The target is an ATP-dependent zinc protease from a Gammaproteobacteria bacterium.

Target sequence: MFKRTRAIALLIPSLALVAPGTAWSDPESATHAVLGWVERITLEPWGFTIKARLDTGAQTSSMQAERIERFDRGNREWARFILELDDAQDEDGRPTEPGVEVERPVVRDALIKEFDGSYDRRPVVTLEFCLNGRRFNAEFSLKDRSLLTYPALLGRGFLADIALIDPGKTFLGTGACPPCPGVEPARQ

Starting minibinder: QVKVDSGGEYLMDYNNPDSVISFIEEIAKELGDKKFGDELIKAYKDGKLTGKEVLDILVEVLNQ

All structures and outcomes here were computed, and none was confirmed by experiment.

## Variant 1: positions 52 and 55

The binder took two swaps, K to R at position 52 and L to F at position 55. K52 had formed a salt bridge with the target's E77, and L55 had packed against the target's D109 and R121. The short version for this pair: predicted binding was worse, and the starting design stayed. The variant could not be placed reliably on the target. Either bulkier side chain may have fitted poorly.

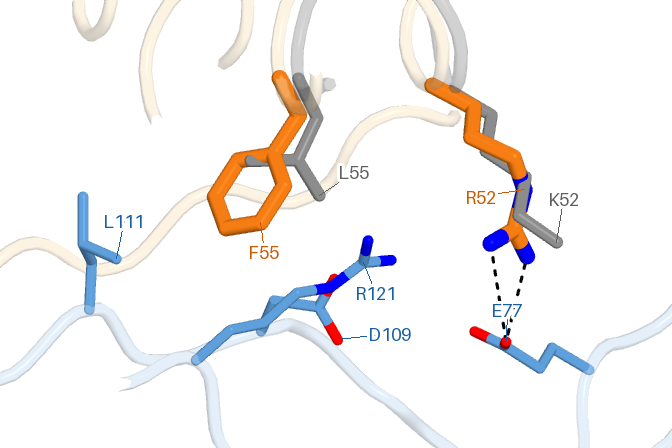
K to R at position 52 and L to F at position 55 near target E77, D109, L111 and R121, with old side chains gray, new ones orange and target residues blue. The close-ups each come from a single predicted structure, whose polar contacts are dashed; the description keeps to bonds found in a majority of the models.

## Variant 2: position 52

The swap K to D at position 52 replaced the lysine paired with target E77. Placed in the starting design, it shifted predicted binding sharply for the worse and was dropped. No dependable pose emerged, but an acid facing E77 would plausibly turn attraction into repulsion.

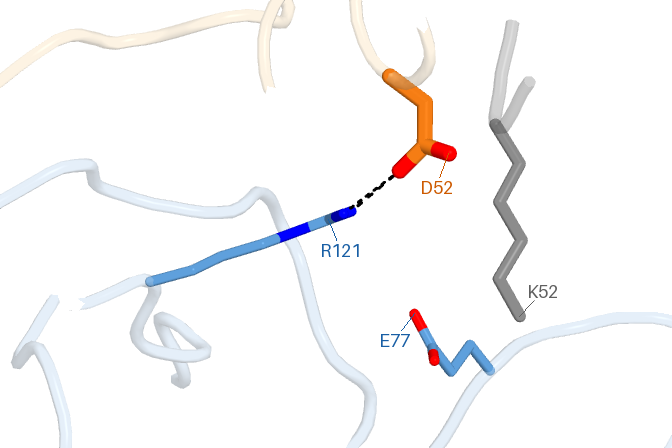
K to D at position 52, with target E77 and R121.

## Variant 3: position 62

Next came L to I at position 62, where the leucine had rested against target Y119. For predicted binding, the swap was highly detrimental, so leucine stayed. The binder's placement became uncertain. Isoleucine branches closer to the backbone, which may have suited neither the helix nor the fit against the tyrosine ring.

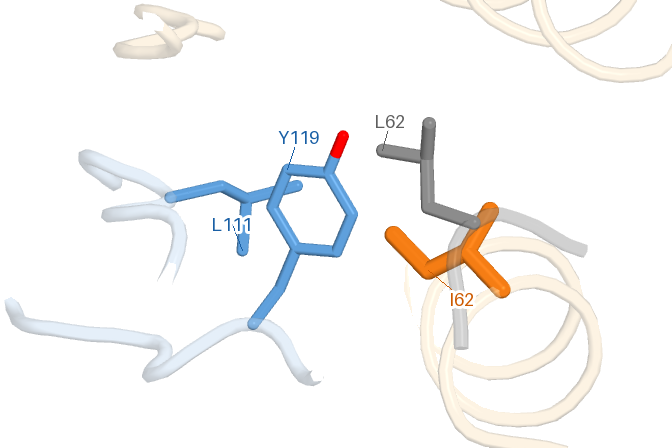
L to I at position 62, with target L111 and Y119.

## Variant 4: position 7

The swap G to P at position 7 changed a loop residue with no steady target contact. With it in place, the binder was predicted to outbind the starting design, and it became the best design so far. The backbone of P7 hydrogen-bonded to target Y119. Proline probably stiffened the loop in a useful shape just ahead of the binder's strand.

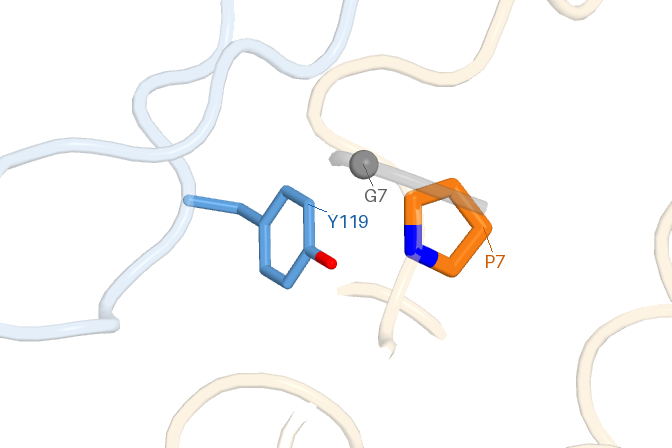
G to P at position 7, with target Y119.

## Variant 5: positions 11 and 29

This variant combined L to T at position 11 with K to I at position 29. L11 had packed against target R108 and A110, while K29 had no consistent partner on the target. In short, predicted binding was far worse than for the best design so far, and neither swap was kept. T11 hydrogen-bonded to R108 and the backbone of D109, and I29 still made no lasting contact. Trading nonpolar packing for polar bonds may have been costly here, though the swaps were not separated.

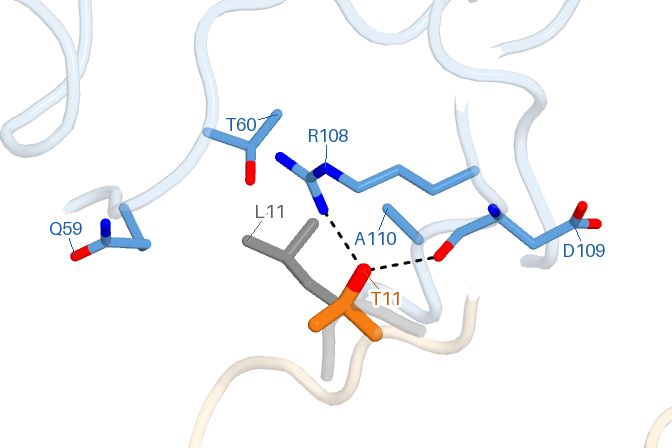
L to T at position 11, with target Q59, T60, R108, D109 and A110.

## Variant 6: positions 6 and 52

Here S to Y at position 6 accompanied K to D at position 52. S6 had hydrogen-bonded to target K113 and Y119, and K52 had paired with E77. Added to the best design so far, the swaps moved predicted binding in a strongly unfavorable direction and were discarded. The complex was too uncertain to interpret. The aspartate had already done badly alone, so this said little about the tyrosine.

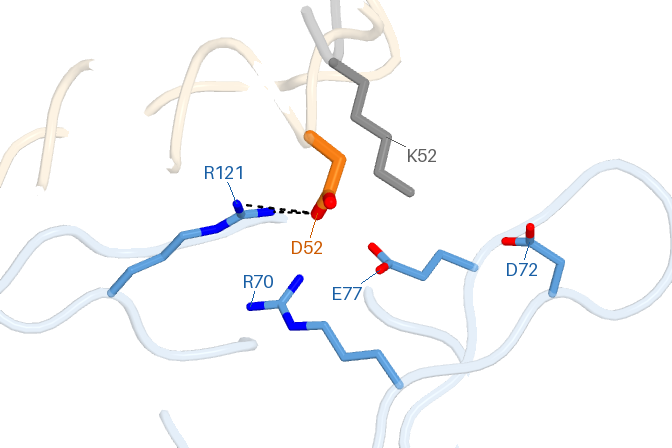
K to D at position 52, with target R70, D72, E77 and R121.

## Variant 7: position 52

The swap K to D at position 52 was tried alone in the P7 design, again replacing the partner of target E77. As far as predicted binding went, it was very harmful, and lysine stayed. Once more there was no trustworthy pose, consistent with a charge clash that the proline could not offset.

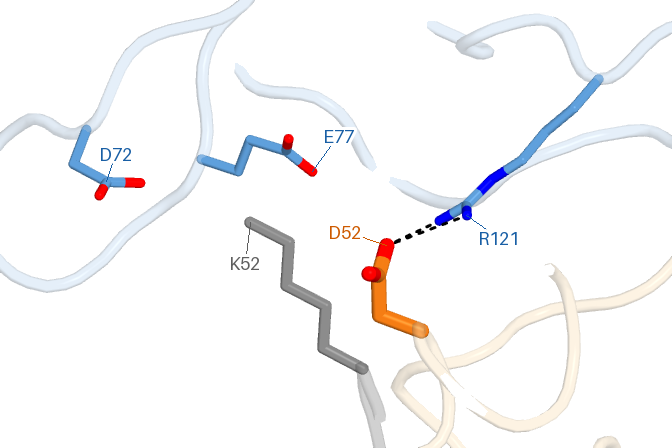
K to D at position 52, with target D72, E77 and R121.

## Variant 8: position 11

The swap L to T at position 11 was made alone, replacing the leucine against target R108 and A110. With it, the modelled binder fell far short of the best design so far, which was retained. Its position on the target was unresolved. Threonine was thus enough for a large loss without I29, perhaps because this version of the interface depended on the leucine's packing.

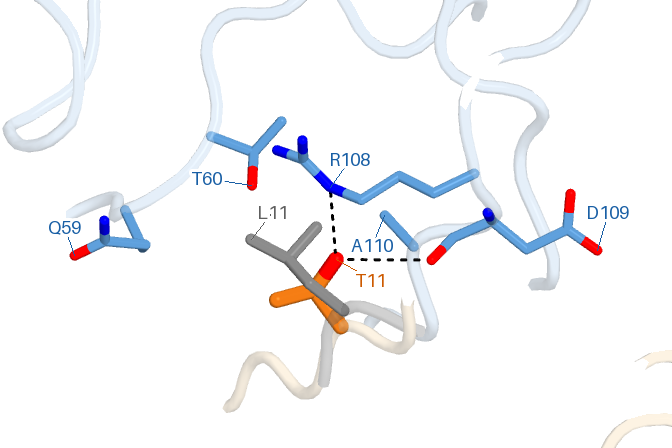
L to T at position 11, with target Q59, T60, R108, D109 and A110.

## Variant 9: position 7

The swap P to M at position 7 replaced the proline whose backbone bonded to target Y119. The short version: much worse predicted binding, so proline stayed. M7 only grazed target G57 and K113, and the bond to Y119 was gone. Since both glycine and methionine trailed proline, backbone restraint seemed to matter more than side-chain size.

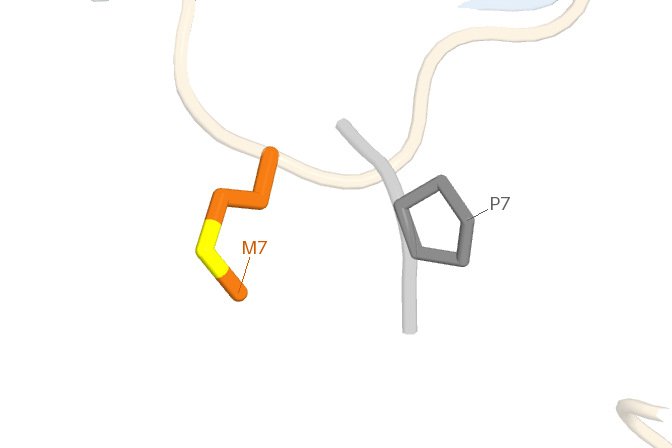
P to M at position 7, with the old binder laid onto the new pose.

## Variant 10: position 12

Next was M to R at position 12, where the binder had made a backbone-to-backbone hydrogen bond with target D109. In the best design so far, the swap shifted predicted binding steeply downward and was dropped. No reliable complex was obtained. The contacts did not explain this, since arginine can make the same backbone bond, but methionine may have supported the binder's own fold.

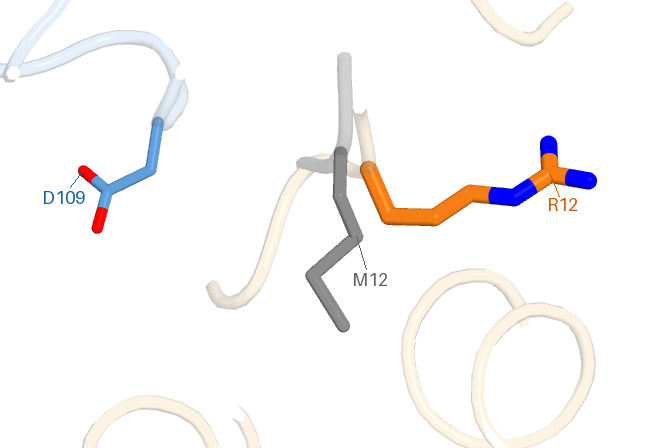
M to R at position 12, with target D109.

## Variant 11: positions 14 and 59

This variant paired Y to K at position 14 with V to Q at position 59. Y14 had packed against and hydrogen-bonded to target E77, and V59 had packed against target L111. For predicted binding, the pair was highly beneficial, and both swaps were carried into the new best design so far.

K14 formed salt bridges with target E77 and D109, despite lying near the positive R70. The binder's Q59 kept the packing on L111, packed against R121, and hydrogen-bonded to R121 and the backbone of Y119. Elsewhere, binder D13 gained packing on target R108, and L55 gained contact with L111 as Y10 lost its side-chain packing there. K52 lost its bridge to E77 and sat near the like-charged R121. Lysine probably suited the acidic patch, and glutamine could reach polar partners that valine could not, but neither swap was tested alone.

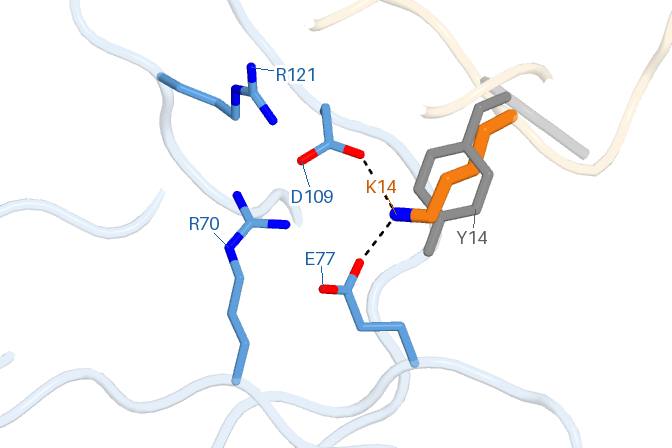
Y to K at position 14, with target R70, E77, D109 and R121.

## Variant 12: position 6

The swap S to Y at position 6 replaced a serine that by now hydrogen-bonded to target R156. With it in place, the binder was predicted to underperform the best design so far, and serine stayed. Y6 found no stable contact, and binder D13 lost its packing on R108. The large ring probably could not place its hydroxyl where serine's had been.

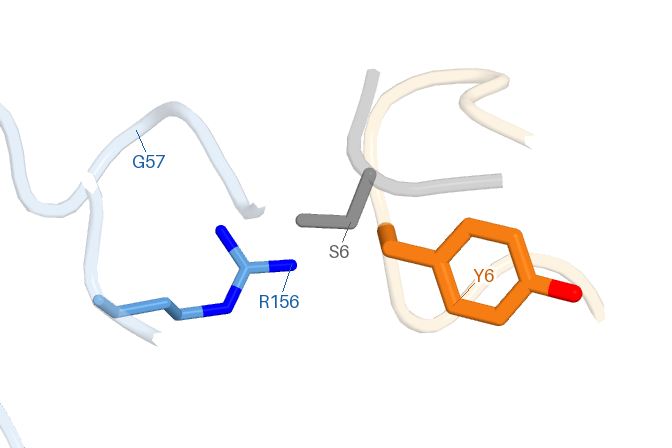
S to Y at position 6, with target G57 and R156.

## Variant 13: position 11

The swap L to T at position 11 was repeated in the design carrying K14 and Q59, where L11 still lay against target R108 and A110. In brief, predicted binding was about the same, and the swap was not adopted. T11 kept both packing partners, although binder D13 lost its contact with R108. The added contacts elsewhere may have held the strand well enough to tolerate a swap that had earlier been very costly.

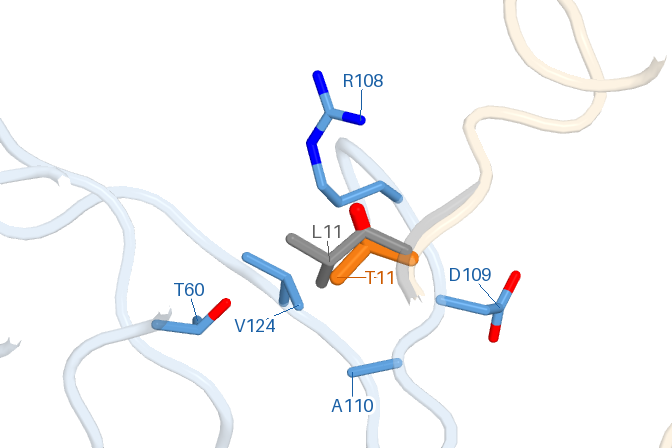
L to T at position 11, with target T60, R108, D109, A110 and V124.

## Variant 14: position 11

The swap L to I at position 11 replaced the same leucine against target R108 and A110. Placed in the best design so far, it shifted predicted binding unfavorably and was set aside. I11 kept those partners and also reached target T60, so the contacts did not account for the loss. Branching near the backbone was not a sufficient reason either, because threonine shares it and had just been tolerated.

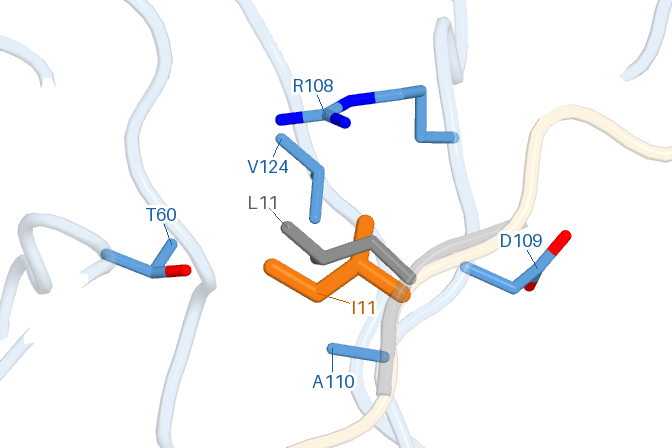
L to I at position 11, with target T60, R108, D109, A110 and V124.

## Variant 15: position 55

The swap L to M at position 55 changed a helix residue packed against target D109, L111 and R121. As far as predicted binding went, it was detrimental, and leucine stayed. M55 touched the same residues, but binder K14 lost its salt bridge to D109 and was no longer close to R70. The longer, more flexible side chain may have disturbed that charged network.

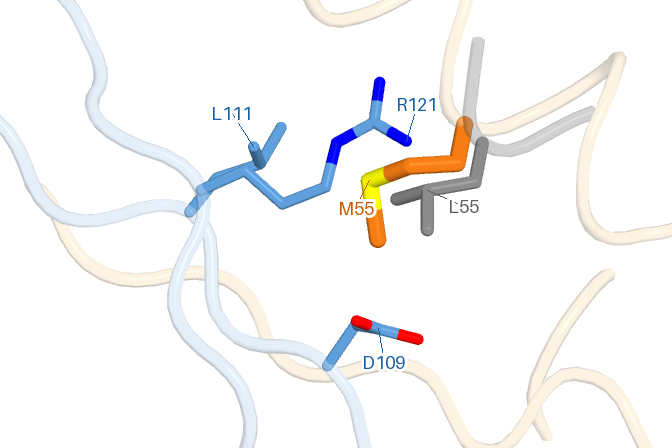
L to M at position 55, with target D109, L111 and R121.

## Variant 16: positions 12 and 23

This variant joined M to R at position 12 with F to L at position 23. M12 had bonded through its backbone to target D109, and F23 had packed against target L111. With both swaps, the binder was predicted to trail the best design so far by a wide margin, and neither was kept. The pose was unreliable. Arginine had already been very costly alone in an earlier design, so the effect of L23 remained unknown.

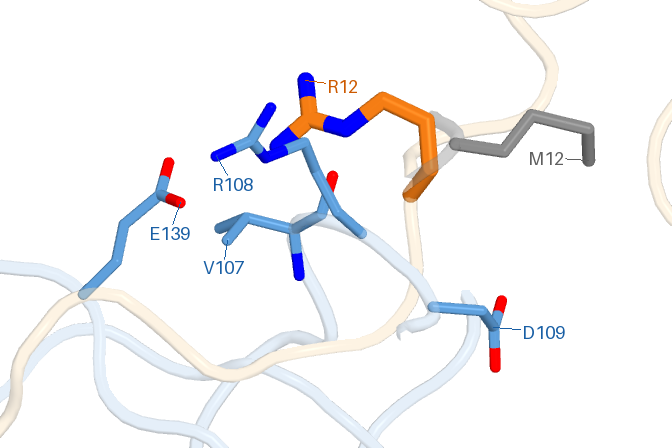
M to R at position 12, with the variant laid onto the earlier design's pose and target V107, R108, D109 and E139 drawn.

## The final design

The best design overall was variant 11, carrying G to P at position 7, Y to K at position 14 and V to Q at position 59. It was predicted to bind far better than the start, with a confidently modelled interface.

Final sequence: QVKVDSPGEYLMDKNNPDSVISFIEEIAKELGDKKFGDELIKAYKDGKLTGKEVLDILQEVLNQ

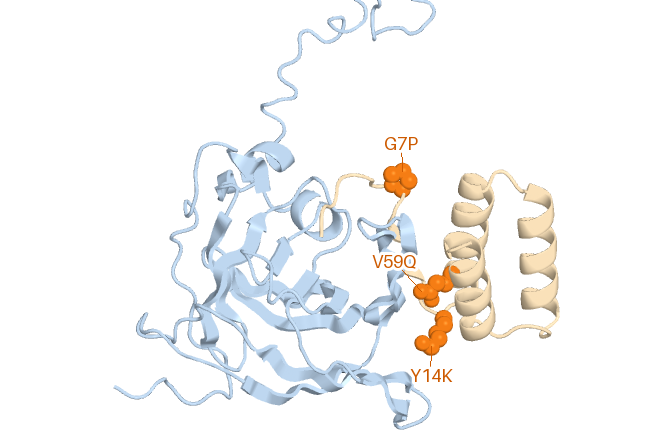
The whole final complex, with the target pale blue, the binder pale orange and the side chains that differ from the start as orange spheres.

## What the target wants

The predictions favored a binder strand paired with the target's, through backbone bonds from G8, Y10 and M12 to target K113, L111 and D109. Along it, E9 bonded to target Q59 and T60, and leucine was the safest choice at position 11. The preceding loop did best with a small polar serine at 6 and a rigid proline at 7.

Beside the strand, the predictions favored nonpolar packing from F23 and L55 on target L111, and from Y10 and L62 on Y119. They also favored lysine at 14, facing target E77 and D109, together with glutamine at 59, reaching R121 and the Y119 backbone. Binder D56 paired with R121 and N63 bonded to the Y119 backbone, though neither was varied.

The predictions argued against an acid at 52, at least while that position faced E77, and against arginine at 12, tyrosine at 6 and methionine at 7. Even conservative replacements of leucine, by isoleucine at 11 or 62 or methionine at 55, lowered predicted binding, so side-chain shape appeared to matter as well as hydrophobicity.